# Supplementary Note: A Nanobody Against a RelE/ParE Family Toxin

The target was a type II toxin-antitoxin system RelE/ParE family toxin from Cyanophyceae.

Target sequence: MTGLIPFSIEESENFKRSFKKLRKVHGDAFVELIVEVLEDLIADQYPPNSRQEPLPGKIDLPEGWTFHKLELRFAKGASGQIRLMYLVNSEMFVITPVWIYSHEQFTKRPADADLKSVIREILDC

Starting nanobody sequence: EVQLVESGGGVVQPGGSLRLSCVASRITSISNSIAWYRQTPGNQRDWLATIISSFSRYYADSVKGRFTVSRDNAKNTVYLQMNSLRPEDTALYYCRDRPTDYWGQGTLVTVSS

Modelled complex:
Amino acid sequence: MTGLIPFSIEESENFKRSFKKLRKVHGDAFVELIVEVLEDLIADQYPPNSRQEPLPGKIDLPEGWTFHKLELRFAKGASGQIRLMYLVNSEMFVITPVWIYSHEQFTKRPADADLKSVIREILDC
Amino acid sequence: EVQLVESGGGVVQPGGSLRLSCVASRITSISNSIAWYRQTPGNQRDWLATIISSFSRYYADSVKGRFTVSRDNAKNTVYLQMNSLRPEDTALYYCRDRPTDYWGQGTLVTVSS
Repeated sequence: MTGLIPFSIEESENFKRSFKKLRKVHGDAFVELIVEVLEDLIADQYPPNSRQEPLPGKIDLPEGWTFHKLELRFAKGASGQIRLMYLVNSEMFVITPVWIYSHEQFTKRPADADLKSVIREILDC
Repeated sequence: EVQLVESGGGVVQPGGSLRLSCVASRITSISNSIAWYRQTPGNQRDWLATIISSFSRYYADSVKGRFTVSRDNAKNTVYLQMNSLRPEDTALYYCRDRPTDYWGQGTLVTVSS
């Protein structure tokens, strides 16, 4: 049985910017859903609709960090197919949302160069 | 079993302020996630704000900049500070404990000159 220290959410600047773009498109019902997803990640960092995500390029994460992508359907069509990329540190009990996007913005995911830059900025590496 | 009680509603003039409270019973600790909603007659409940832990706070665009959610864990209380109130803010206001899906009974806010 693991300890009782609760996970915390530490939002990245890139997540804040990407979330703002989507909330302009979808409105408050979307915001409420994403807030509930973040709340649920505190209780379960690795839900069934999430997978460990391949790192961009040849990058190593510092000790304790892993990279994940959570999949949601908010609405019909590419604009309603939502992806949340996040980092987990299981030693510090931290979840850091990295990027939230729709399949209208990116068919698969943001470009590896951009993802690498964002992850390095978050982790100060 | 979670038991939530809202208070602090009342009648206020446009531009006024109110602070709502959401208090959990002693047998149930208030959870990490408490949300505020409001409802007008004939309409669905509208989400307004959520506080996760003491520092993660999220707001609907319609109230961002005017409403602030906060918590005092020692008192098992979450607050909704409402500033710059408008007649369209008139509603029954509810708090919700998200993990248990319990709701309070509601507190009425009326904004009228």

Every complex described here is a computed model, and every outcome is a prediction resting on that model rather than a measurement. Residues are numbered sequentially along each chain.

## CDR2 across the toxin's helices

The first round made two swaps in the starting nanobody, the first template: I52M and Y59N, both in CDR2. Together they were predicted to leave the binder's hold on the target tighter than the template's. Binder I52 had packed on the toxin's E39; M52 packed on E39 and also on L38. At position 59 the backbone hydrogen bond to the toxin's R23 survived the change of side chain. Nearby, binder S62 gained hydrogen bonds to the toxin's D28, and binder K64 no longer sat close to the like-charged R23. The longer, flexible methionine probably suited the greasy L38, but the two swaps were not separated. Both were carried forward.

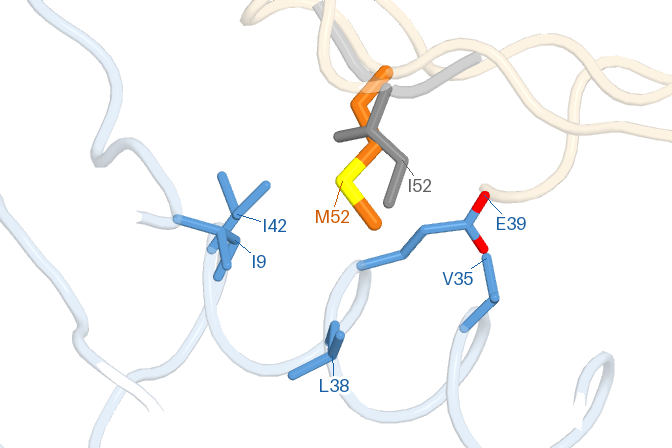
Close-up of I52M, with the old side chain in gray, the new one in orange and the toxin's I9, V35, L38, E39 and I42 in blue. In every panel, a dashed line is a polar contact in that particular model; the text counts only contacts that most of the models share.

The second round tried M52V with R98N, pairing the CDR2 position with an arginine in CDR3. The double mutant was likely a much poorer binder than the template, by prediction. In the template, M52 packed on the toxin's L38 and E39, while R98 packed on E36 and E39 and formed salt bridges with E36, E39 and D40. The model of the variant was too uncertain for its new contacts to be read. Asparagine carries no charge, so losing the salt bridges is a plausible cause, though valine's shorter side chain may have contributed. The template stayed as it was.

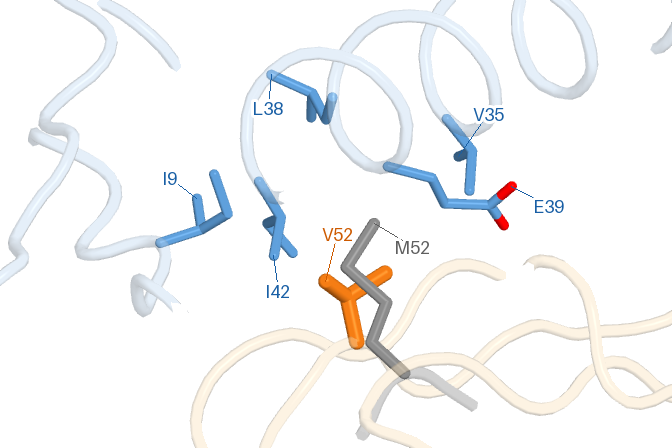
Close-up of M52V, with the toxin's I9, V35, L38, E39 and I42 drawn.

Next came T50P with S54E, both in CDR2. Honestly, the double mutant looked like a step backward in the prediction. P50 still packed on the toxin's V35, as T50 had. Binder S54 had only grazed the toxin's S8, and E54 held no lasting contact. Around them, binder I51 and M52 gained backbone hydrogen bonds to E39, and M52 reached I42 but left L38. Binder S33 lost its packing on E39, and Y58 lost its packing on E11. With contacts both gained and lost, the model does not clearly explain the result. The template was kept.

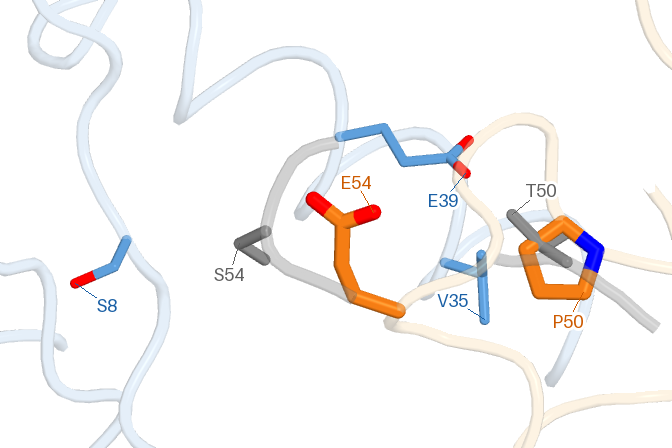
Close-up of T50P and S54E, with the toxin's S8, V35 and E39 drawn.

The following round put Y58P and N59R side by side. The predicted annotation for the pair was strongly affinity-reducing. Template Y58 made a hydrogen bond to the toxin's E11 and packed on E11, V35 and L38; P58 kept only the packing on V35. R59 retained the backbone hydrogen bond to R23, but binder S62 lost its own backbone bond to D28. Proline has neither tyrosine's ring nor its hydroxyl, which probably accounts for much of the loss at position 58. What R59 contributed cannot be told apart. The pair was dropped.

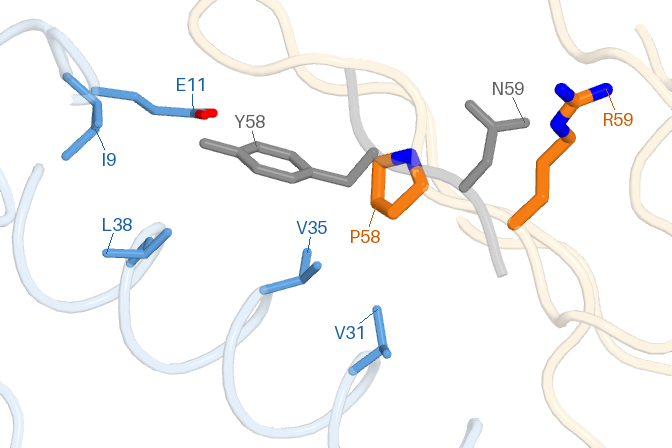
Close-up of Y58P and N59R, with the toxin's I9, E11, V31, V35 and L38 drawn.

Then T50M was combined with N59W, and the pair was expected to lower affinity for the target by a wide margin. Neither position lost its own listed contact: M50 packed on the toxin's V35, and W59 kept the backbone hydrogen bond to R23. The changes lay around them. Binder W47 came off V35, S62 lost its side-chain hydrogen bond to D28, and R96 lost its salt bridge with E36. In return, Y58 packed on F19 and R98 formed a salt bridge with E32. Both new side chains are much bulkier than the old ones and may have pushed their neighbours out of place. The template did not change.

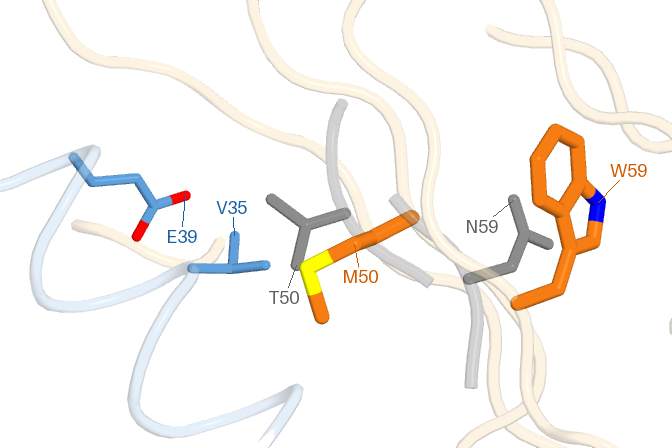
Close-up of T50M and N59W, with the toxin's V35 and E39 drawn.

## Y58 and the CDR3 arginines

S54Q and R98N came next, and this pair was predicted to leave the hold of the binder looser than the template's. Q54 found no lasting contact, where S54 had made only a slight one. N98 kept a foothold on the toxin's E39, with packing and a hydrogen bond, but the packing on E36 and the salt bridges with E36, E39 and D40 were gone. An uncharged side chain cannot replace those charge pairs, which likely weakened the fit with this acidic patch. The template still carried S54 and R98.

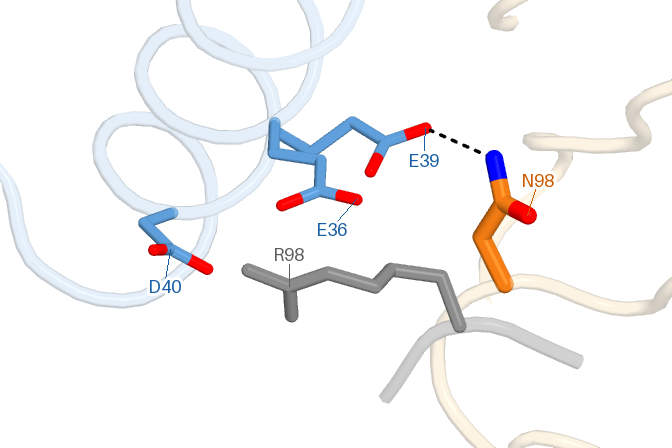
Close-up of R98N, with the toxin's E36, E39 and D40 drawn.

The next round swapped both kinds of anchor at once, Y58V and R98Y. The result was likely a far poorer binder than the template, again by prediction. Y58 had joined the toxin's E11 to its greasy V35 and L38, and R98 had paired with the acids E36, E39 and D40. No trustworthy arrangement emerged for the variant, so its contacts cannot be described. Valine lacks the hydroxyl and tyrosine the positive charge, so both swaps plausibly hurt. Neither was carried forward.

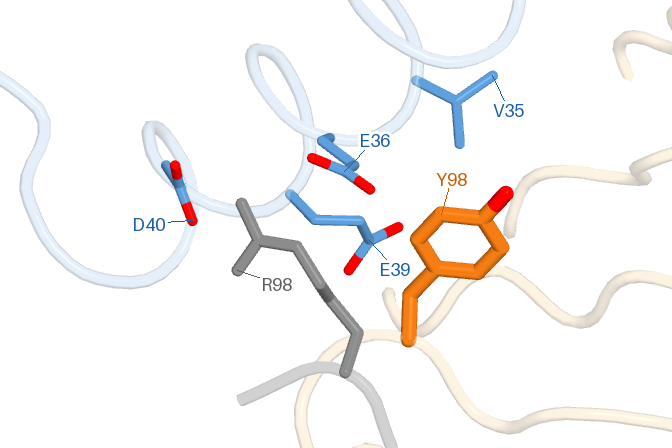
Close-up of R98Y, with the toxin's V35, E36, E39 and D40 drawn.

Y58L with R96N followed. Honestly, the pair looked like a large step backward in the prediction. Template R96, in CDR3, formed a salt bridge with the toxin's E36, while Y58 bonded to E11 and packed on E11, V35 and L38. The variant's modelled placement was again too doubtful to interpret. Leucine is greasy but cannot make tyrosine's hydrogen bond, and asparagine is neutral, so a polar and a charged contact were both at risk. The template was retained.

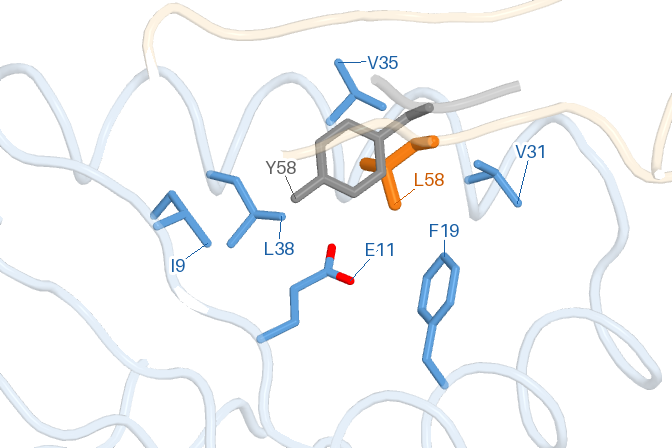
Close-up of Y58L, with the toxin's I9, E11, F19, V31, V35 and L38 drawn.

Another round joined N59H to R98N, and the predicted annotation was affinity-reducing. H59 kept the backbone hydrogen bond to the toxin's R23. N98 behaved as it had beside S54Q: it packed on E39 and hydrogen-bonded to it, but lost its grip on E36 and D40. The missing positive charge is the likelier source of the loss, although histidine's share was not isolated. N59 and R98 remained in the template.

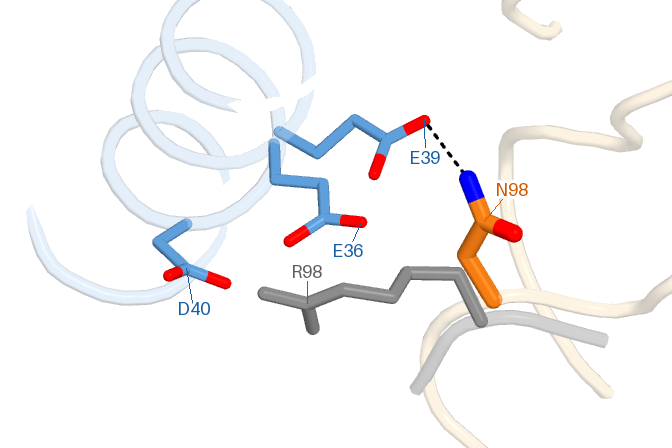
Close-up of R98N, with the toxin's E36, E39 and D40 drawn.

Y58L returned, this time with R96S, and the pair was expected to lower affinity for the target greatly. The binder settled into a different pose. There L58 packed on the toxin's V35, L38 and E39, but had no contact with E11, and S96 touched nothing steadily where R96 had bridged to E36. Leucine kept greasy contact without tyrosine's polar reach, which may be part of the problem. The changed pose makes any finer reading unsafe. Both swaps were set aside.

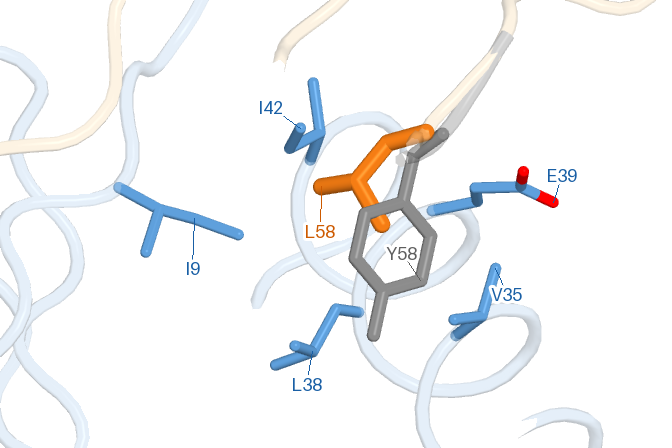
Close-up of Y58L, with the old binder laid onto the new pose and the toxin's I9, V35, L38, E39 and I42 drawn.

N59M and R96W were then tried together, and were predicted to leave the binder's hold looser than the template's. M59 preserved the backbone hydrogen bond to the toxin's R23. W96 only brushed E36, in place of the salt bridge made by R96, and binder R98 stopped packing on E39. Tryptophan is large but uncharged, so it probably could not make up for the lost charge pair. The template went on unchanged.

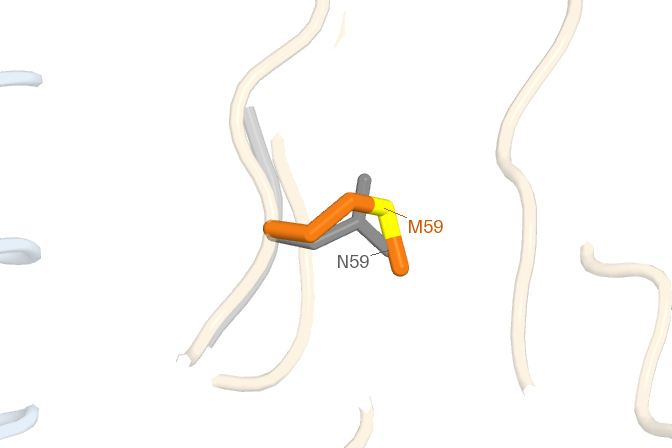
Close-up of N59M, with no target residue close enough to be drawn.

## The CDR2 tip and the toxin's strands

The next round moved to the loop tips, with S54D in CDR2 and P99K in CDR3. The double mutant was likely a better binder than the template, as modelled. S54 had scarcely met the toxin's S8, whereas D54 packed on S8 and I42 and its side chain hydrogen-bonded to the backbone of I9. Neither P99 nor K99 held a steady contact. The new polar bond from aspartate probably helped, but K99 cannot be ruled out as a contributor. Both swaps entered the template.

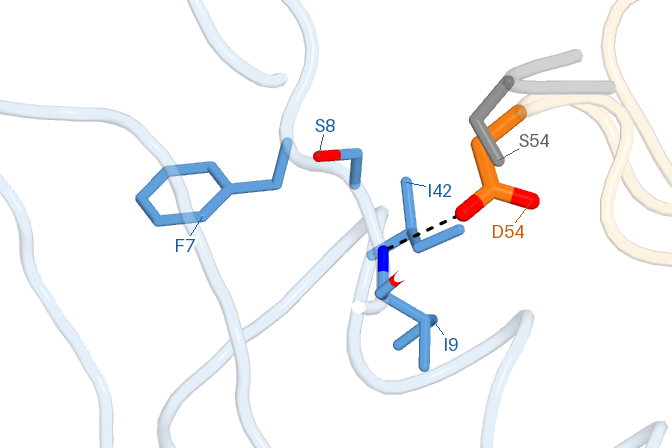
Close-up of S54D, with the toxin's F7, S8, I9 and I42 drawn.

M52L was then paired with D54S, which undid the aspartate while keeping K99. Honestly, this pair looked like a step backward in the prediction. Template M52 packed on the toxin's V35, L38 and E39; L52 packed on I42 instead. S54 still packed on S8 but lost I42 and the hydrogen bond to the backbone of I9. Serine's shorter side chain probably reached less of the strand, though the shift at position 52 happened at the same time. M52 and D54 stayed.

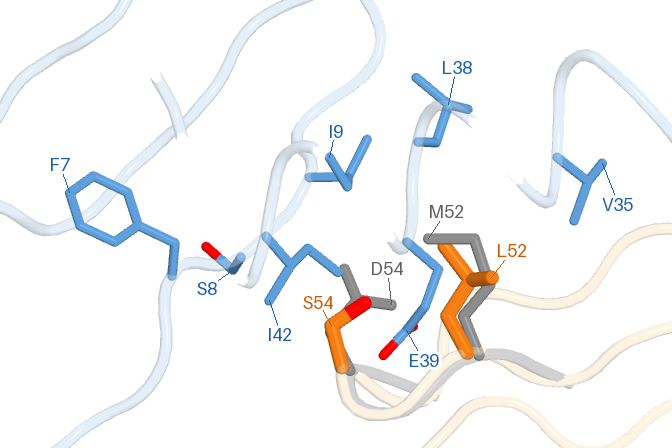
Close-up of M52L and D54S, with the toxin's F7, S8, I9, V35, L38, E39 and I42 drawn.

D54L was next combined with R96I, and the predicted annotation was affinity-reducing. L54 lost all the steady contacts of D54 on the toxin's S8, I9 and I42. I96 likewise held nothing, where R96 had its salt bridge with E36. Both new side chains are greasy and uncharged, so neither could restore the polar contact it replaced. The pair does not show which loss weighed more. The template was not altered.

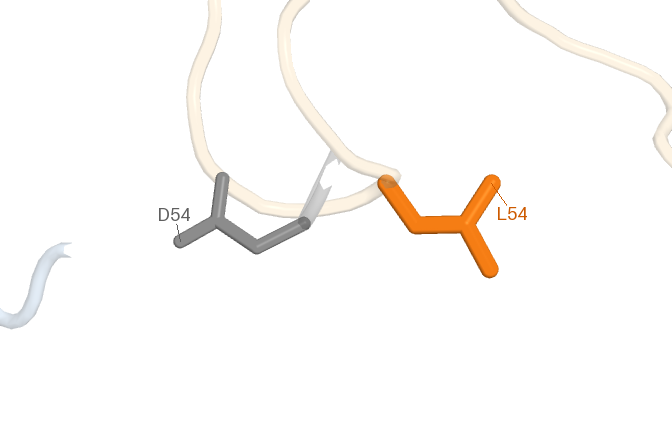
Close-up of D54L, with the old binder laid onto the new pose and no target residue close enough to be drawn.

S33N in CDR1 joined D54L in the following round, and the pair was expected to lower affinity for the target severely. S33 had packed on the toxin's E39, and D54 had held S8, I9 and I42. The variant gave no dependable pose, so the fate of either contact is unknown. Leucine cannot offer aspartate's hydrogen bond, a likely part of the loss; the effect of the larger N33 remains open. Both swaps were rejected.

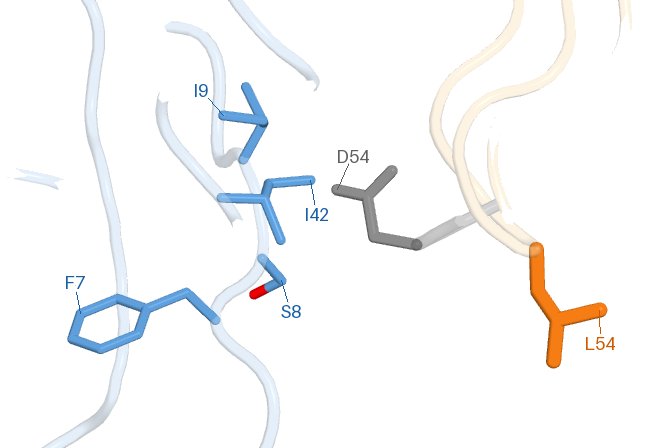
Close-up of D54L, with the variant laid onto the earlier design's pose and the toxin's F7, S8, I9 and I42 drawn.

M52H and S53K altered neighbouring CDR2 positions, and were predicted to leave the binder's hold far looser than the template's. H52 kept the packing on the toxin's V35, L38 and E39 and added a side-chain hydrogen bond to the backbone of V35. S53 had made backbone and side-chain hydrogen bonds to E39; K53 made neither and only skimmed I42. Binder D54 also lost its packing on I42. The long lysine probably fitted poorly where a small serine had sat, despite its favourable charge. The template kept M52 and S53.

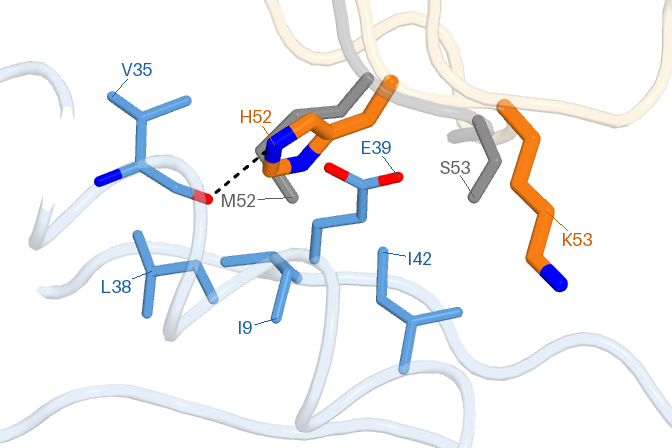
Close-up of M52H and S53K, with the toxin's I9, V35, L38, E39 and I42 drawn.

D54S with K99G then removed both loop-tip side chains. The result was likely a poorer binder than the template, by prediction. S54 touched the toxin's I42 only lightly and lost S8 and the hydrogen bond to the backbone of I9. Position 99 had no steady contact before or after. The visible loss was at position 54, where serine is shorter and uncharged, but a less direct role for K99 was not excluded. Both residues were retained.

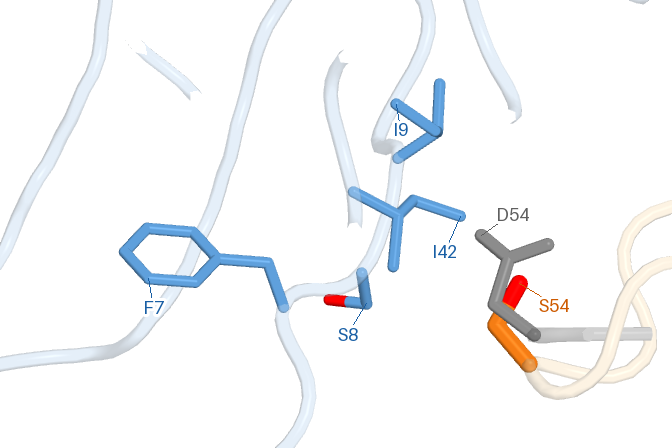
Close-up of D54S, with the toxin's F7, S8, I9 and I42 drawn.

D54L was also tried with R98H. Honestly, the double mutant looked like a step backward in the prediction. L54 again held no steady contact. In this template, R98 packed on the toxin's E36 and formed salt bridges with E36 and D40; H98 instead hydrogen-bonded to E39 and D40 and packed on E39. Histidine thus stayed among the acids but lost the salt bridges, which may have cost binding alongside the loss of D54's contacts. The template held.

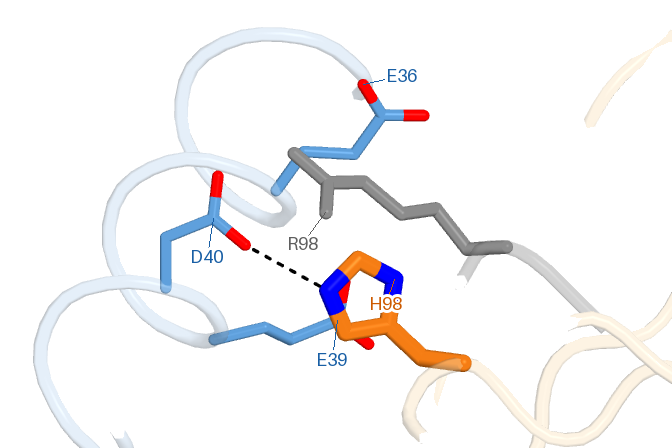
Close-up of R98H, with the toxin's E36, E39 and D40 drawn.

M52L came back in a round with F55G, and the predicted annotation was affinity-enhancing. L52 packed on the toxin's I42 rather than on V35, L38 and E39, the same shift seen when M52L accompanied D54S. This time D54 was intact. Neither F55 nor G55 had a steady contact with the toxin. The listed contacts do not explain the gain, and the two swaps were not tested apart. Both joined the template.

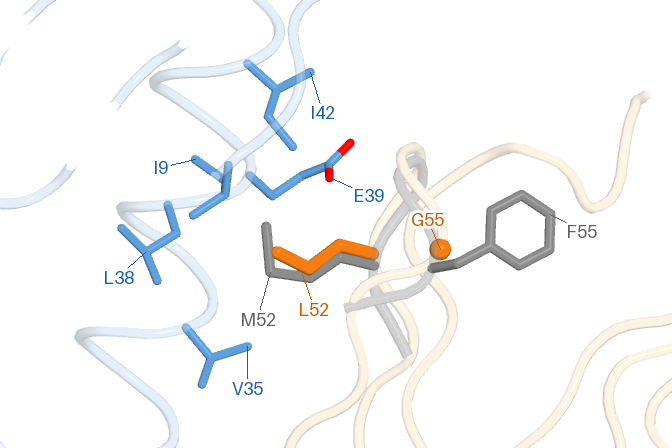
Close-up of M52L and F55G, with the toxin's I9, V35, L38, E39 and I42 drawn.

## The resulting interface

That template was the overall best, predicted to be far better than the starting nanobody. It differs from the start by I52L, S54D, F55G, Y59N and P99K.

Final nanobody sequence: EVQLVESGGGVVQPGGSLRLSCVASRITSISNSIAWYRQTPGNQRDWLATILSDGSRYNADSVKGRFTVSRDNAKNTVYLQMNSLRPEDTALYYCRDRKTDYWGQGTLVTVSS

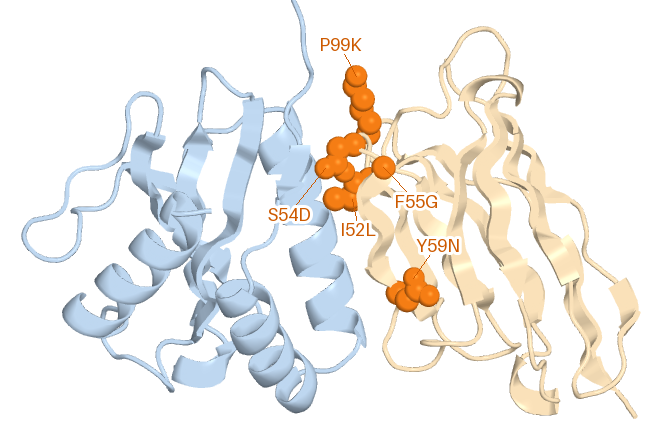
The whole final complex, with the target in pale blue, the binder in pale orange and the side chains that differ from the start as orange spheres.

## What this target wants from a binder

The predictions favor positive charge facing the toxin's acidic helices. R98 meets E36 and D40, and R96 meets E36. Every replacement tried at either position, whether neutral, greasy, aromatic or histidine, came in a losing pair. Because each had a partner, the cost of either arginine alone is not known, but keeping both is the safer choice.

At position 58 they favor tyrosine, which can hydrogen-bond to E11 while packing on V35 and L38. Proline, valine and leucine all appeared in pairs that fared far worse. Close by, W47 packs on V31, E32 and V35, and Y37 bonds to E32; neither was varied.

At position 54, aspartate is favored for its reach to S8, I42 and the backbone of I9. Serine, leucine, glutamate and glutamine each featured in losing pairs, so neither negative charge nor length alone seems to be enough. Small serines at 33 and 53 are best left facing E39, although each was changed only once and in company.

Position 52 suits a flexible greasy side chain, methionine or leucine, with the outcome depending on its partner; valine and histidine came in pairs that did far worse. T50 packs on V35, and neither proline nor methionine helped there. N59 holds R23 through its backbone, yet arginine, tryptophan, histidine and methionine all came in losing pairs despite keeping that bond. G55 and K99 belong to the best design without steady contacts of their own, so their value remains uncertain.